# Minibinder variants against YjbR

This site on the YjbR protein from Actinomycetes mixes two kinds of chemistry. Arginines and lysines, with long flexible stems and charged tips, surround a patch of aliphatic and aromatic side chains, and a binder has to accommodate both. All structures and binding effects here are model predictions, so experiments might show something different.

Target sequence: MITADDVRRVAMALPRTEEKIVRDRVTFRVGRIVYIGISPDETSMGFAFPKEERPALIAAEPEKFHMPRPSDERYNWVRVWLGAIDETEMRELVEDAWRMVVPKRLHSLPGRHATP

Starting minibinder, 79 residues: GYLEGKTKEEIRELILKGLKENSQSEKEFQKVLKFLDENPEYLNELVEYFAAFRPDDFDEKHFKQIVGLFFMMVWMEIQ

Each variant is made from the working design, the best one so far, and compared with it. Target residues are labelled as such, and all others belong to the binder.

## Tyrosine in place of Leu46

Leu46, in helix 3, rests against target Ile33. With tyrosine here, predicted binding is far lower, and no reliable bound arrangement emerges. The larger, hydroxyl-bearing ring probably does not fit the space that leucine fills. Leu46 stays.

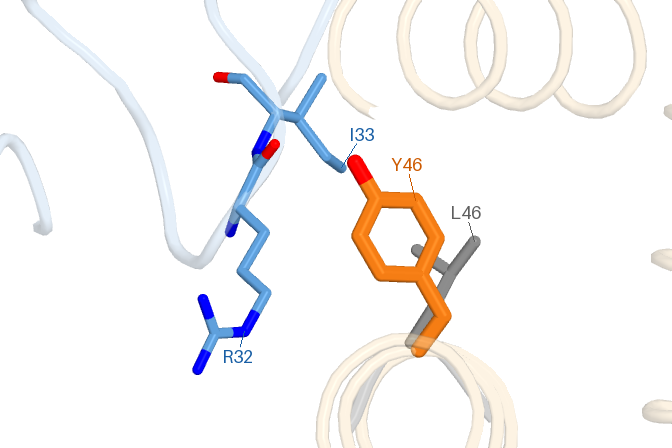
Tyrosine in place of Leu46 near target Arg32 and Ile33, with the old side chain gray, the new one orange and target residues blue. Here and below, any dashes link polar atoms that lie close in one sampled model; the text counts only contacts that most of the models share.

## Glutamine in place of Phe70

Phe70, in helix 4, lies against target Arg32. Glutamine, placed in the working design, shifts predicted binding unfavorably. It only grazes target Arg32 and Ile33, and Met73 also loses contact with that arginine. A flexible amide likely covers this surface less well than the ring, which is retained.

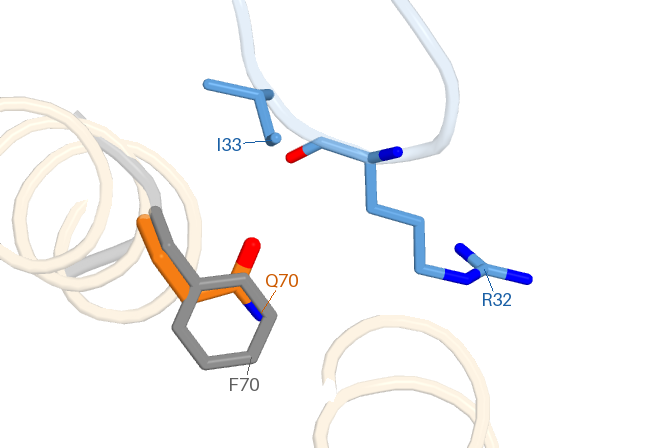
Glutamine in place of Phe70, with target Arg32 and Ile33.

## Tryptophan in place of Tyr42

Tyr42, in helix 3, leans on target Arg32 and hydrogen-bonds to it. The tryptophan variant improves predicted binding. Trp42 keeps the packing without the hydrogen bond, so its broader ring may be the better partner for arginine. Elsewhere, Asp57 gains a hydrogen bond to the backbone of target Arg105, while Met73 leaves target Arg32 and Glu77 loses its salt bridge to target Lys20. Trp42 is carried forward.

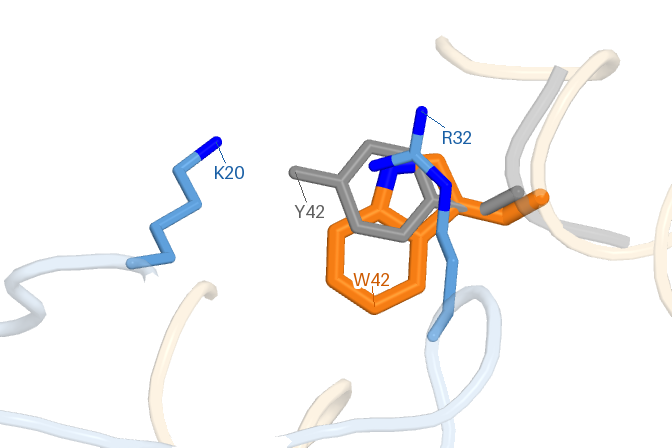
Tryptophan in place of Tyr42, with target Lys20 and Arg32.

## Lysine in place of Gln24, glutamate in place of Arg54

Both positions lie in loops, with Gln24 against target Arg74 and Arg54 just reaching target Arg105. The modelled interface after these swaps is plausibly as stable as before. Lys24 still contacts target Arg74 despite their like charges, and Glu54 finds no lasting partner. Water may screen these charges, or the effects may cancel. Neither swap is kept.

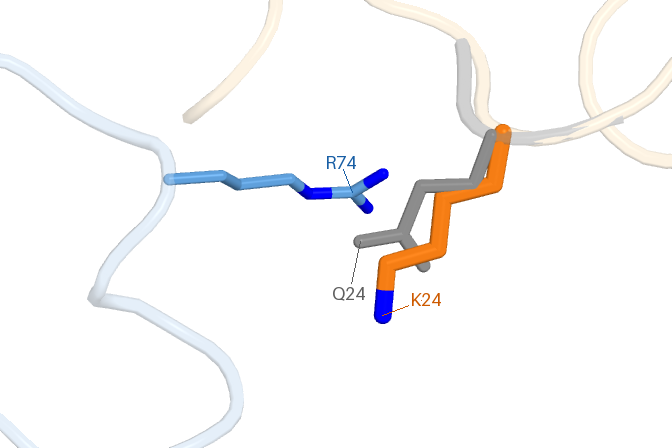
Lysine in place of Gln24, with target Arg74.

## Tryptophan in place of Tyr49

Tyr49, in helix 3, contacts target Val30 and Ile33 and hydrogen-bonds to the backbone of target Val101. The tryptophan variant is predicted to be strongly affinity-reducing. The new ring also reaches target Arg16, Val102 and Pro103, but the backbone bond disappears, as does the one from Asp57 to target Arg105. Extra contact apparently cannot replace a well-placed hydroxyl, and Tyr49 stays.

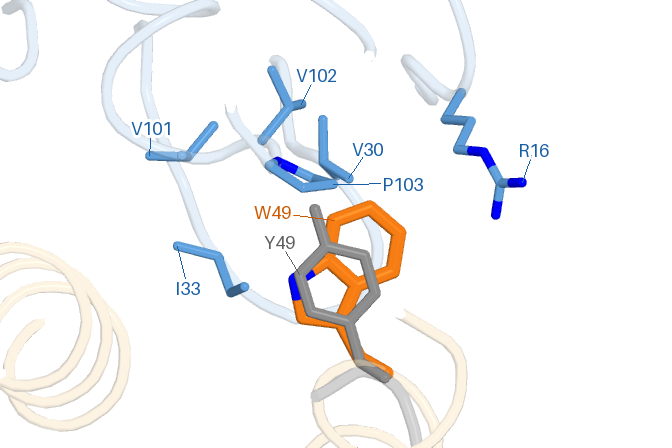
Tryptophan in place of Tyr49, with target Arg16, Val30, Ile33 and Val101 to Pro103.

## Tryptophan in place of Phe53

Loop residue Phe53 touches target Arg16 and Pro103. For tryptophan here, predicted binding is steady. The ring extends to target Arg105 and Leu106, while Asp57 loses its hydrogen bond to the backbone of target Arg105. Gain and loss may offset each other, and the swap is set aside.

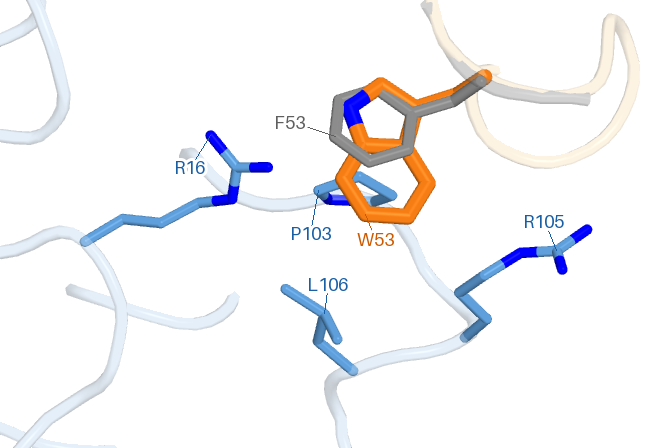
Tryptophan in place of Phe53, with target Arg16, Pro103, Arg105 and Leu106.

## Glutamate in place of Leu69, asparagine in place of Phe70

In helix 4, Leu69 sits against target Ile33, Ala48 and Trp77, and Phe70 against target Arg32. Together the swaps shift predicted binding sharply for the worse, leaving no dependable model of the complex. Burying a carboxylate among nonpolar groups is a likely cost, though losing the neighboring ring may also matter. Both swaps are dropped.

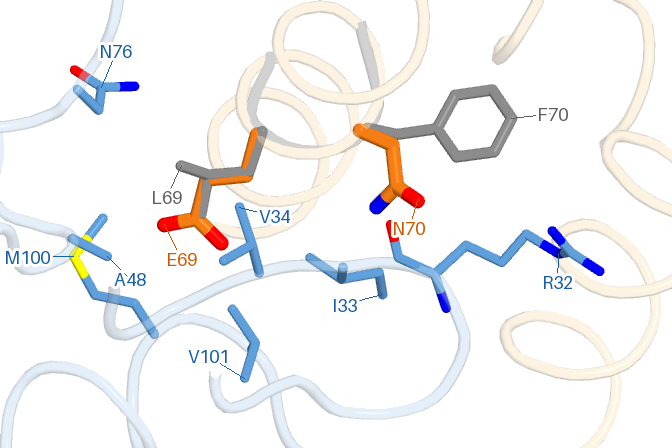
Glutamate in place of Leu69 and asparagine in place of Phe70, laid onto the earlier design's pose, with target residues including Arg32, Ile33 and Ala48.

## Tyrosine in place of Trp42, glutamate in place of Arg54

Trp42 lies on target Arg32, and Arg54 skims target Arg105. This variant reduces predicted binding. Tyr42 regains its hydrogen bond, Glu54 makes little contact, and Met73 moves from target Val34 to target Arg32. The earlier single swap at position 42 points to the smaller ring as the likely cause. The working design is unchanged.

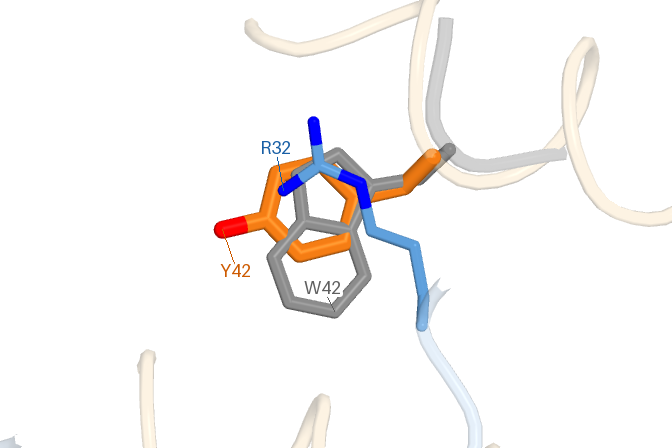
Tyrosine in place of Trp42, with target Arg32.

## Aspartate in place of Glu45

Glu45, in helix 3, forms a salt bridge with target Arg32. With aspartate, the modelled interface is plausibly less stable. The bridge persists, so the contacts do not explain the loss, although a shorter side chain might strain its geometry. Glu45 stays.

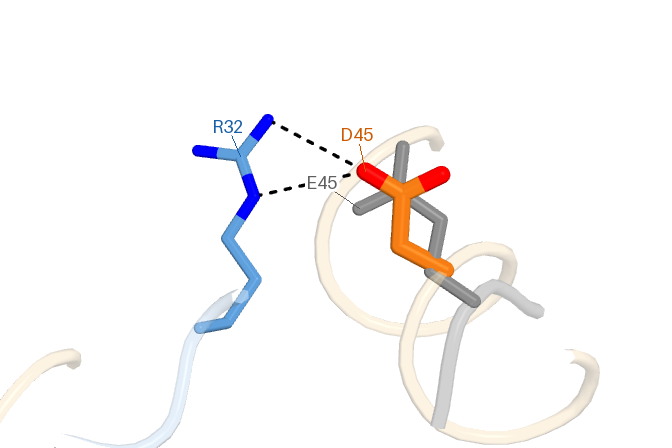
Aspartate in place of Glu45, with target Arg32.

## Glutamine in place of Trp42, leucine in place of Gln79

Trp42 covers target Arg32, while the backbone of the terminal Gln79 hydrogen-bonds to target Arg23. The pair is predicted to be strongly affinity-reducing. Both contacts survive, though Asp57 loses its hydrogen bond to the backbone of target Arg105. A preference for a broad ring at position 42 fits the result, but Leu79 may contribute. Neither swap is kept.

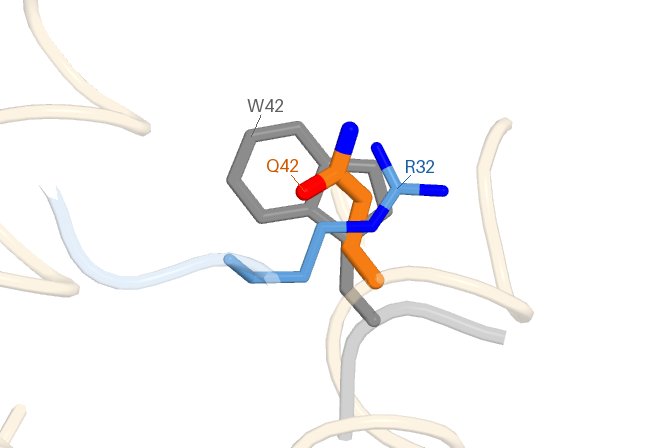
Glutamine in place of Trp42, with target Arg32.

## Serine in place of Met73

Met73, in helix 4, contacts target Val34 in the working design. With serine, predicted binding is far higher. Ser73 hydrogen-bonds to the backbone of target Arg32 and Val34, and Met72 now packs against that valine. A small hydroxyl probably satisfies backbone groups that methionine can only cover. This apparently outweighs several lost contacts, including Leu69 with target Ile33 and Phe53 with target Arg16. Ser73 joins the working design.

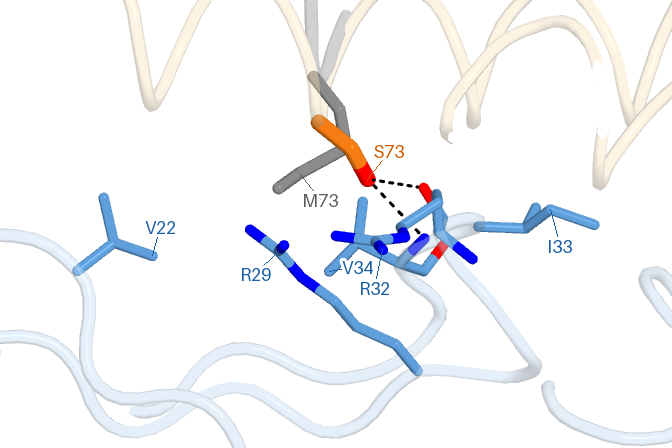
Serine in place of Met73, with target Val22, Arg29, Arg32, Ile33 and Val34.

## Arginine in place of Glu77, methionine in place of Gln79

Glu77, late in helix 4, now pairs with target Arg29, and Gln79 bonds through its backbone to target Arg23. These swaps leave predicted binding about where it was. Arg77 gives up the salt bridge and sits near the like charges of target Arg29 and Arg32, while both new residues make backbone hydrogen bonds to target Arg23. Such bonds need no particular side chain, which may explain the tolerance. Neither swap is adopted.

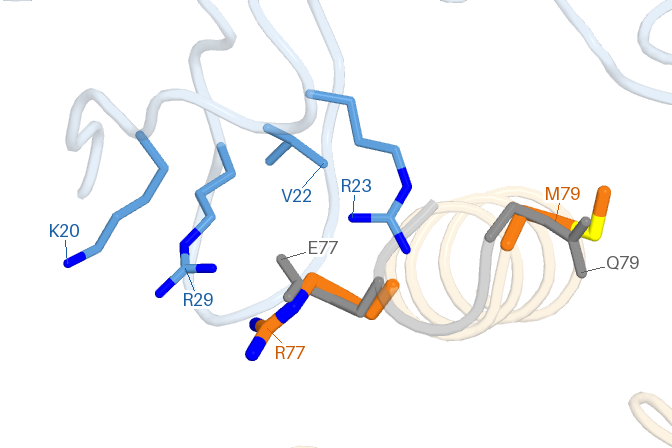
Arginine in place of Glu77 and methionine in place of Gln79, with target Lys20, Val22, Arg23 and Arg29.

## Glycine in place of Gln24, phenylalanine in place of Asp57

Gln24 touches target Arg74. Loop residue Asp57 contacts target Pro103, shares a backbone hydrogen bond with target Lys104 and forms a salt bridge with target Arg105. The variant does essentially nothing to predicted binding. Gly24 makes little contact, Phe57 settles on target Val102 and Pro103, and Asp56 takes over the salt bridge, which may compensate. The working design stays as it is.

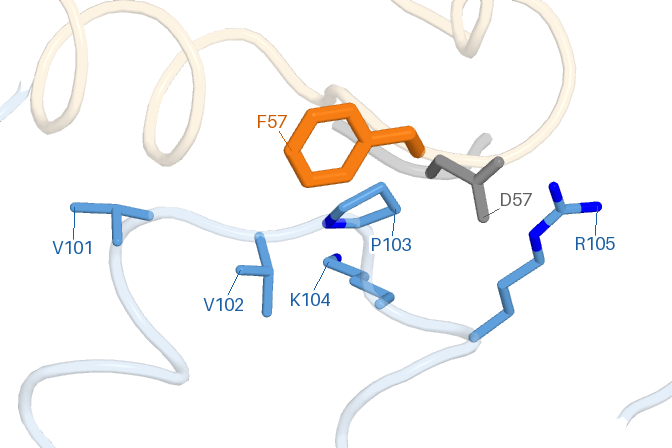
Phenylalanine in place of Asp57, with target Val101 to Arg105.

## Threonine in place of Phe58, histidine in place of Phe71

Loop residue Phe58 rests on target Val102 and Pro103, and Phe71, in helix 4, on target Arg74 and Tyr75. The pair is predicted to be affinity-enhancing. Thr58 merely brushes target Lys104, while His71 packs against target Tyr75 and hydrogen-bonds to it. Tyr49, Asp57 and His62 gain contacts along target Pro103 to Arg105. The new hydrogen bond, a better-seated loop or both could be responsible. Both swaps are carried forward.

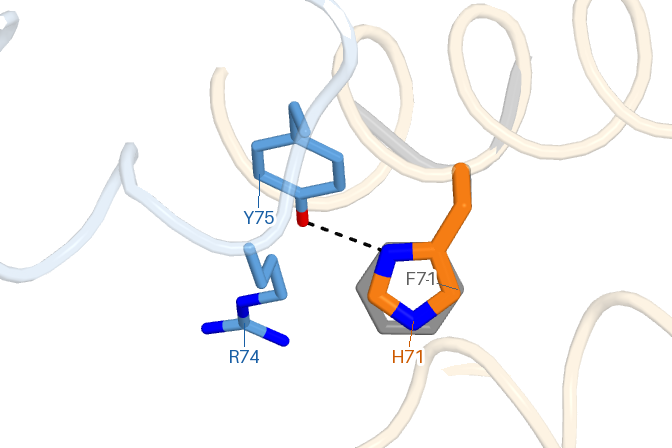
Histidine in place of Phe71, with target Arg74 and Tyr75.

## Glutamate in place of Ile78

Ile78, at the end of helix 4, hardly reaches target Arg23. With glutamate, the modelled interface is plausibly just as stable. Glu78 is equally peripheral and forms no salt bridge, which likely explains the indifference, although Glu77 loses a bridge to target Lys20. Ile78 stays.

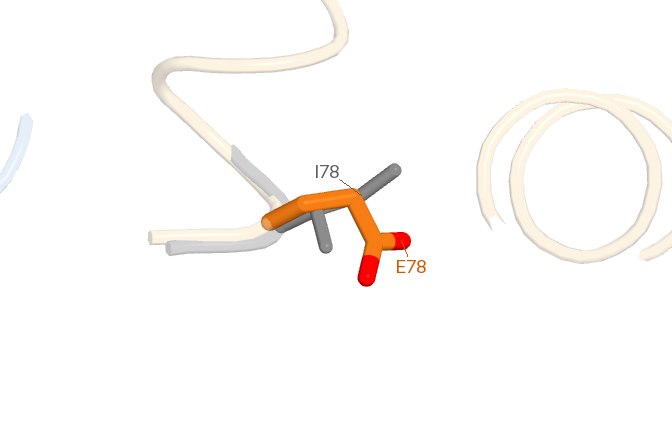
Glutamate in place of Ile78, with no target residue near enough to draw.

## Aspartate in place of His62, valine in place of Leu69

In helix 4, His62 hydrogen-bonds to the backbone of target Met100 and Val102, and Leu69 contacts target Ala48 and Trp77. For this pair, predicted binding is lower. Asp62 loses those bonds and only skims target Lys104, while the shorter Val69 touches target Ile33 instead of leucine's partners. Either loss could account for the decline, and neither swap is kept.

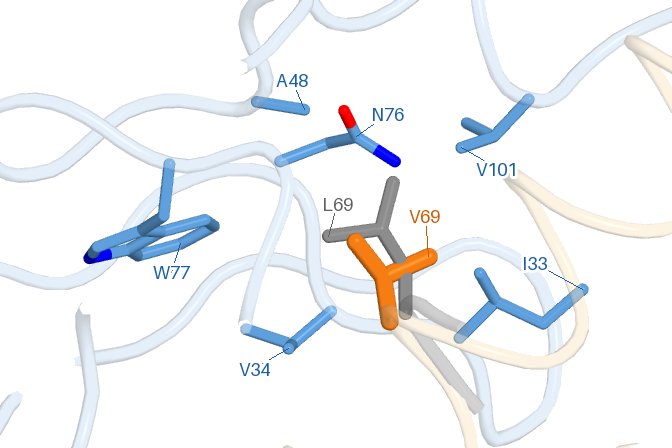
Valine in place of Leu69, with target residues including Ile33, Ala48 and Trp77.

## Lysine in place of Gln24, glutamate in place of Gln65

Gln24 lies against target Arg74, and Gln65, in helix 4, against target Met100. Placed in the working design, the swaps leave predicted binding essentially unchanged. Both contacts remain, with Lys24 again beside a like charge, which suggests that charge matters little here. The swaps are not adopted.

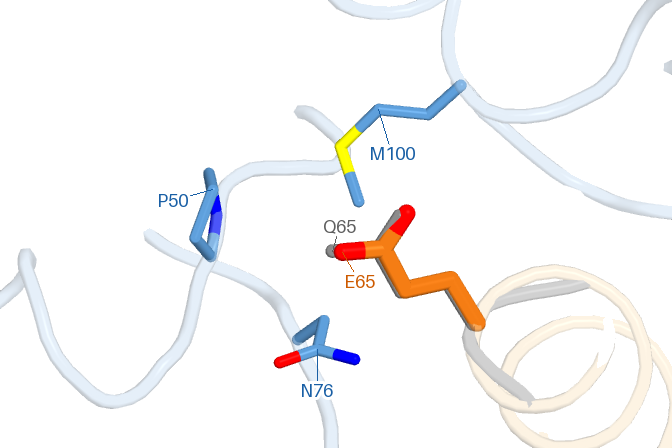
Glutamate in place of Gln65, with target Pro50, Asn76 and Met100.

## Glutamate in place of Arg54

Arg54 now rests against target Arg105, bringing positive charges together. The glutamate variant has almost no effect on predicted binding. Glu54 scarcely reaches that arginine and forms no salt bridge, so lost packing may balance any relief from repulsion. Arg54 stays.

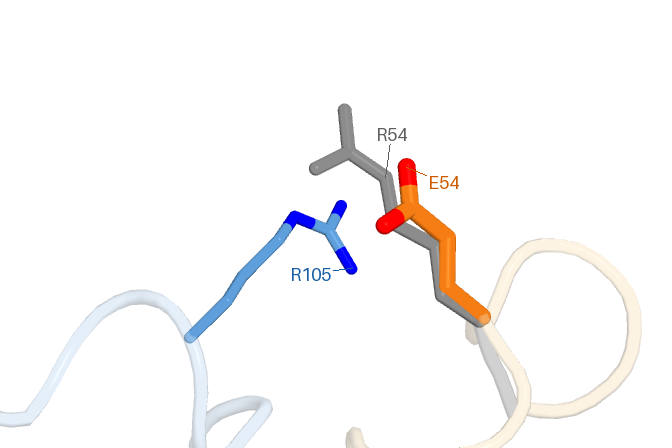
Glutamate in place of Arg54, with target Arg105.

## The final design

The best design overall carries Trp42, Thr58, His71 and Ser73. Its predicted binding is far better than that of the start, and its interface is modelled with confidence.

Final sequence: GYLEGKTKEEIRELILKGLKENSQSEKEFQKVLKFLDENPEWLNELVEYFAAFRPDDTDEKHFKQIVGLFHMSVWMEIQ

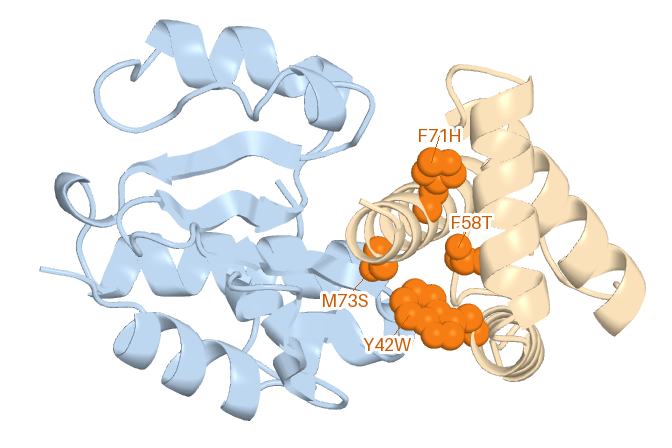
The final complex, with the target pale blue, the binder pale orange and side chains that differ from the start as orange spheres.

## What this target wants from a binder

Around target Arg32, the predictions favor broad rings and a long acid: Trp42, Phe70 and Glu45. On the nonpolar patch they favor leucine at position 46 and probably at 69, which changes only in paired swaps.

Where the target exposes backbone, they favor hydrogen-bonding side chains of suitable size: Ser73, Tyr49 and probably His62. Thr58 and His71 are favored as a pair.

The swaps to avoid, on these predictions, are larger rings at 46 or 49, loss of the ring at 42 or 70, a shorter acid at 45 and probably a charge at 69. Charge changes tried at 24, 54, 65, 77 and 78 bring no predicted gain, even though the site is rich in basic residues.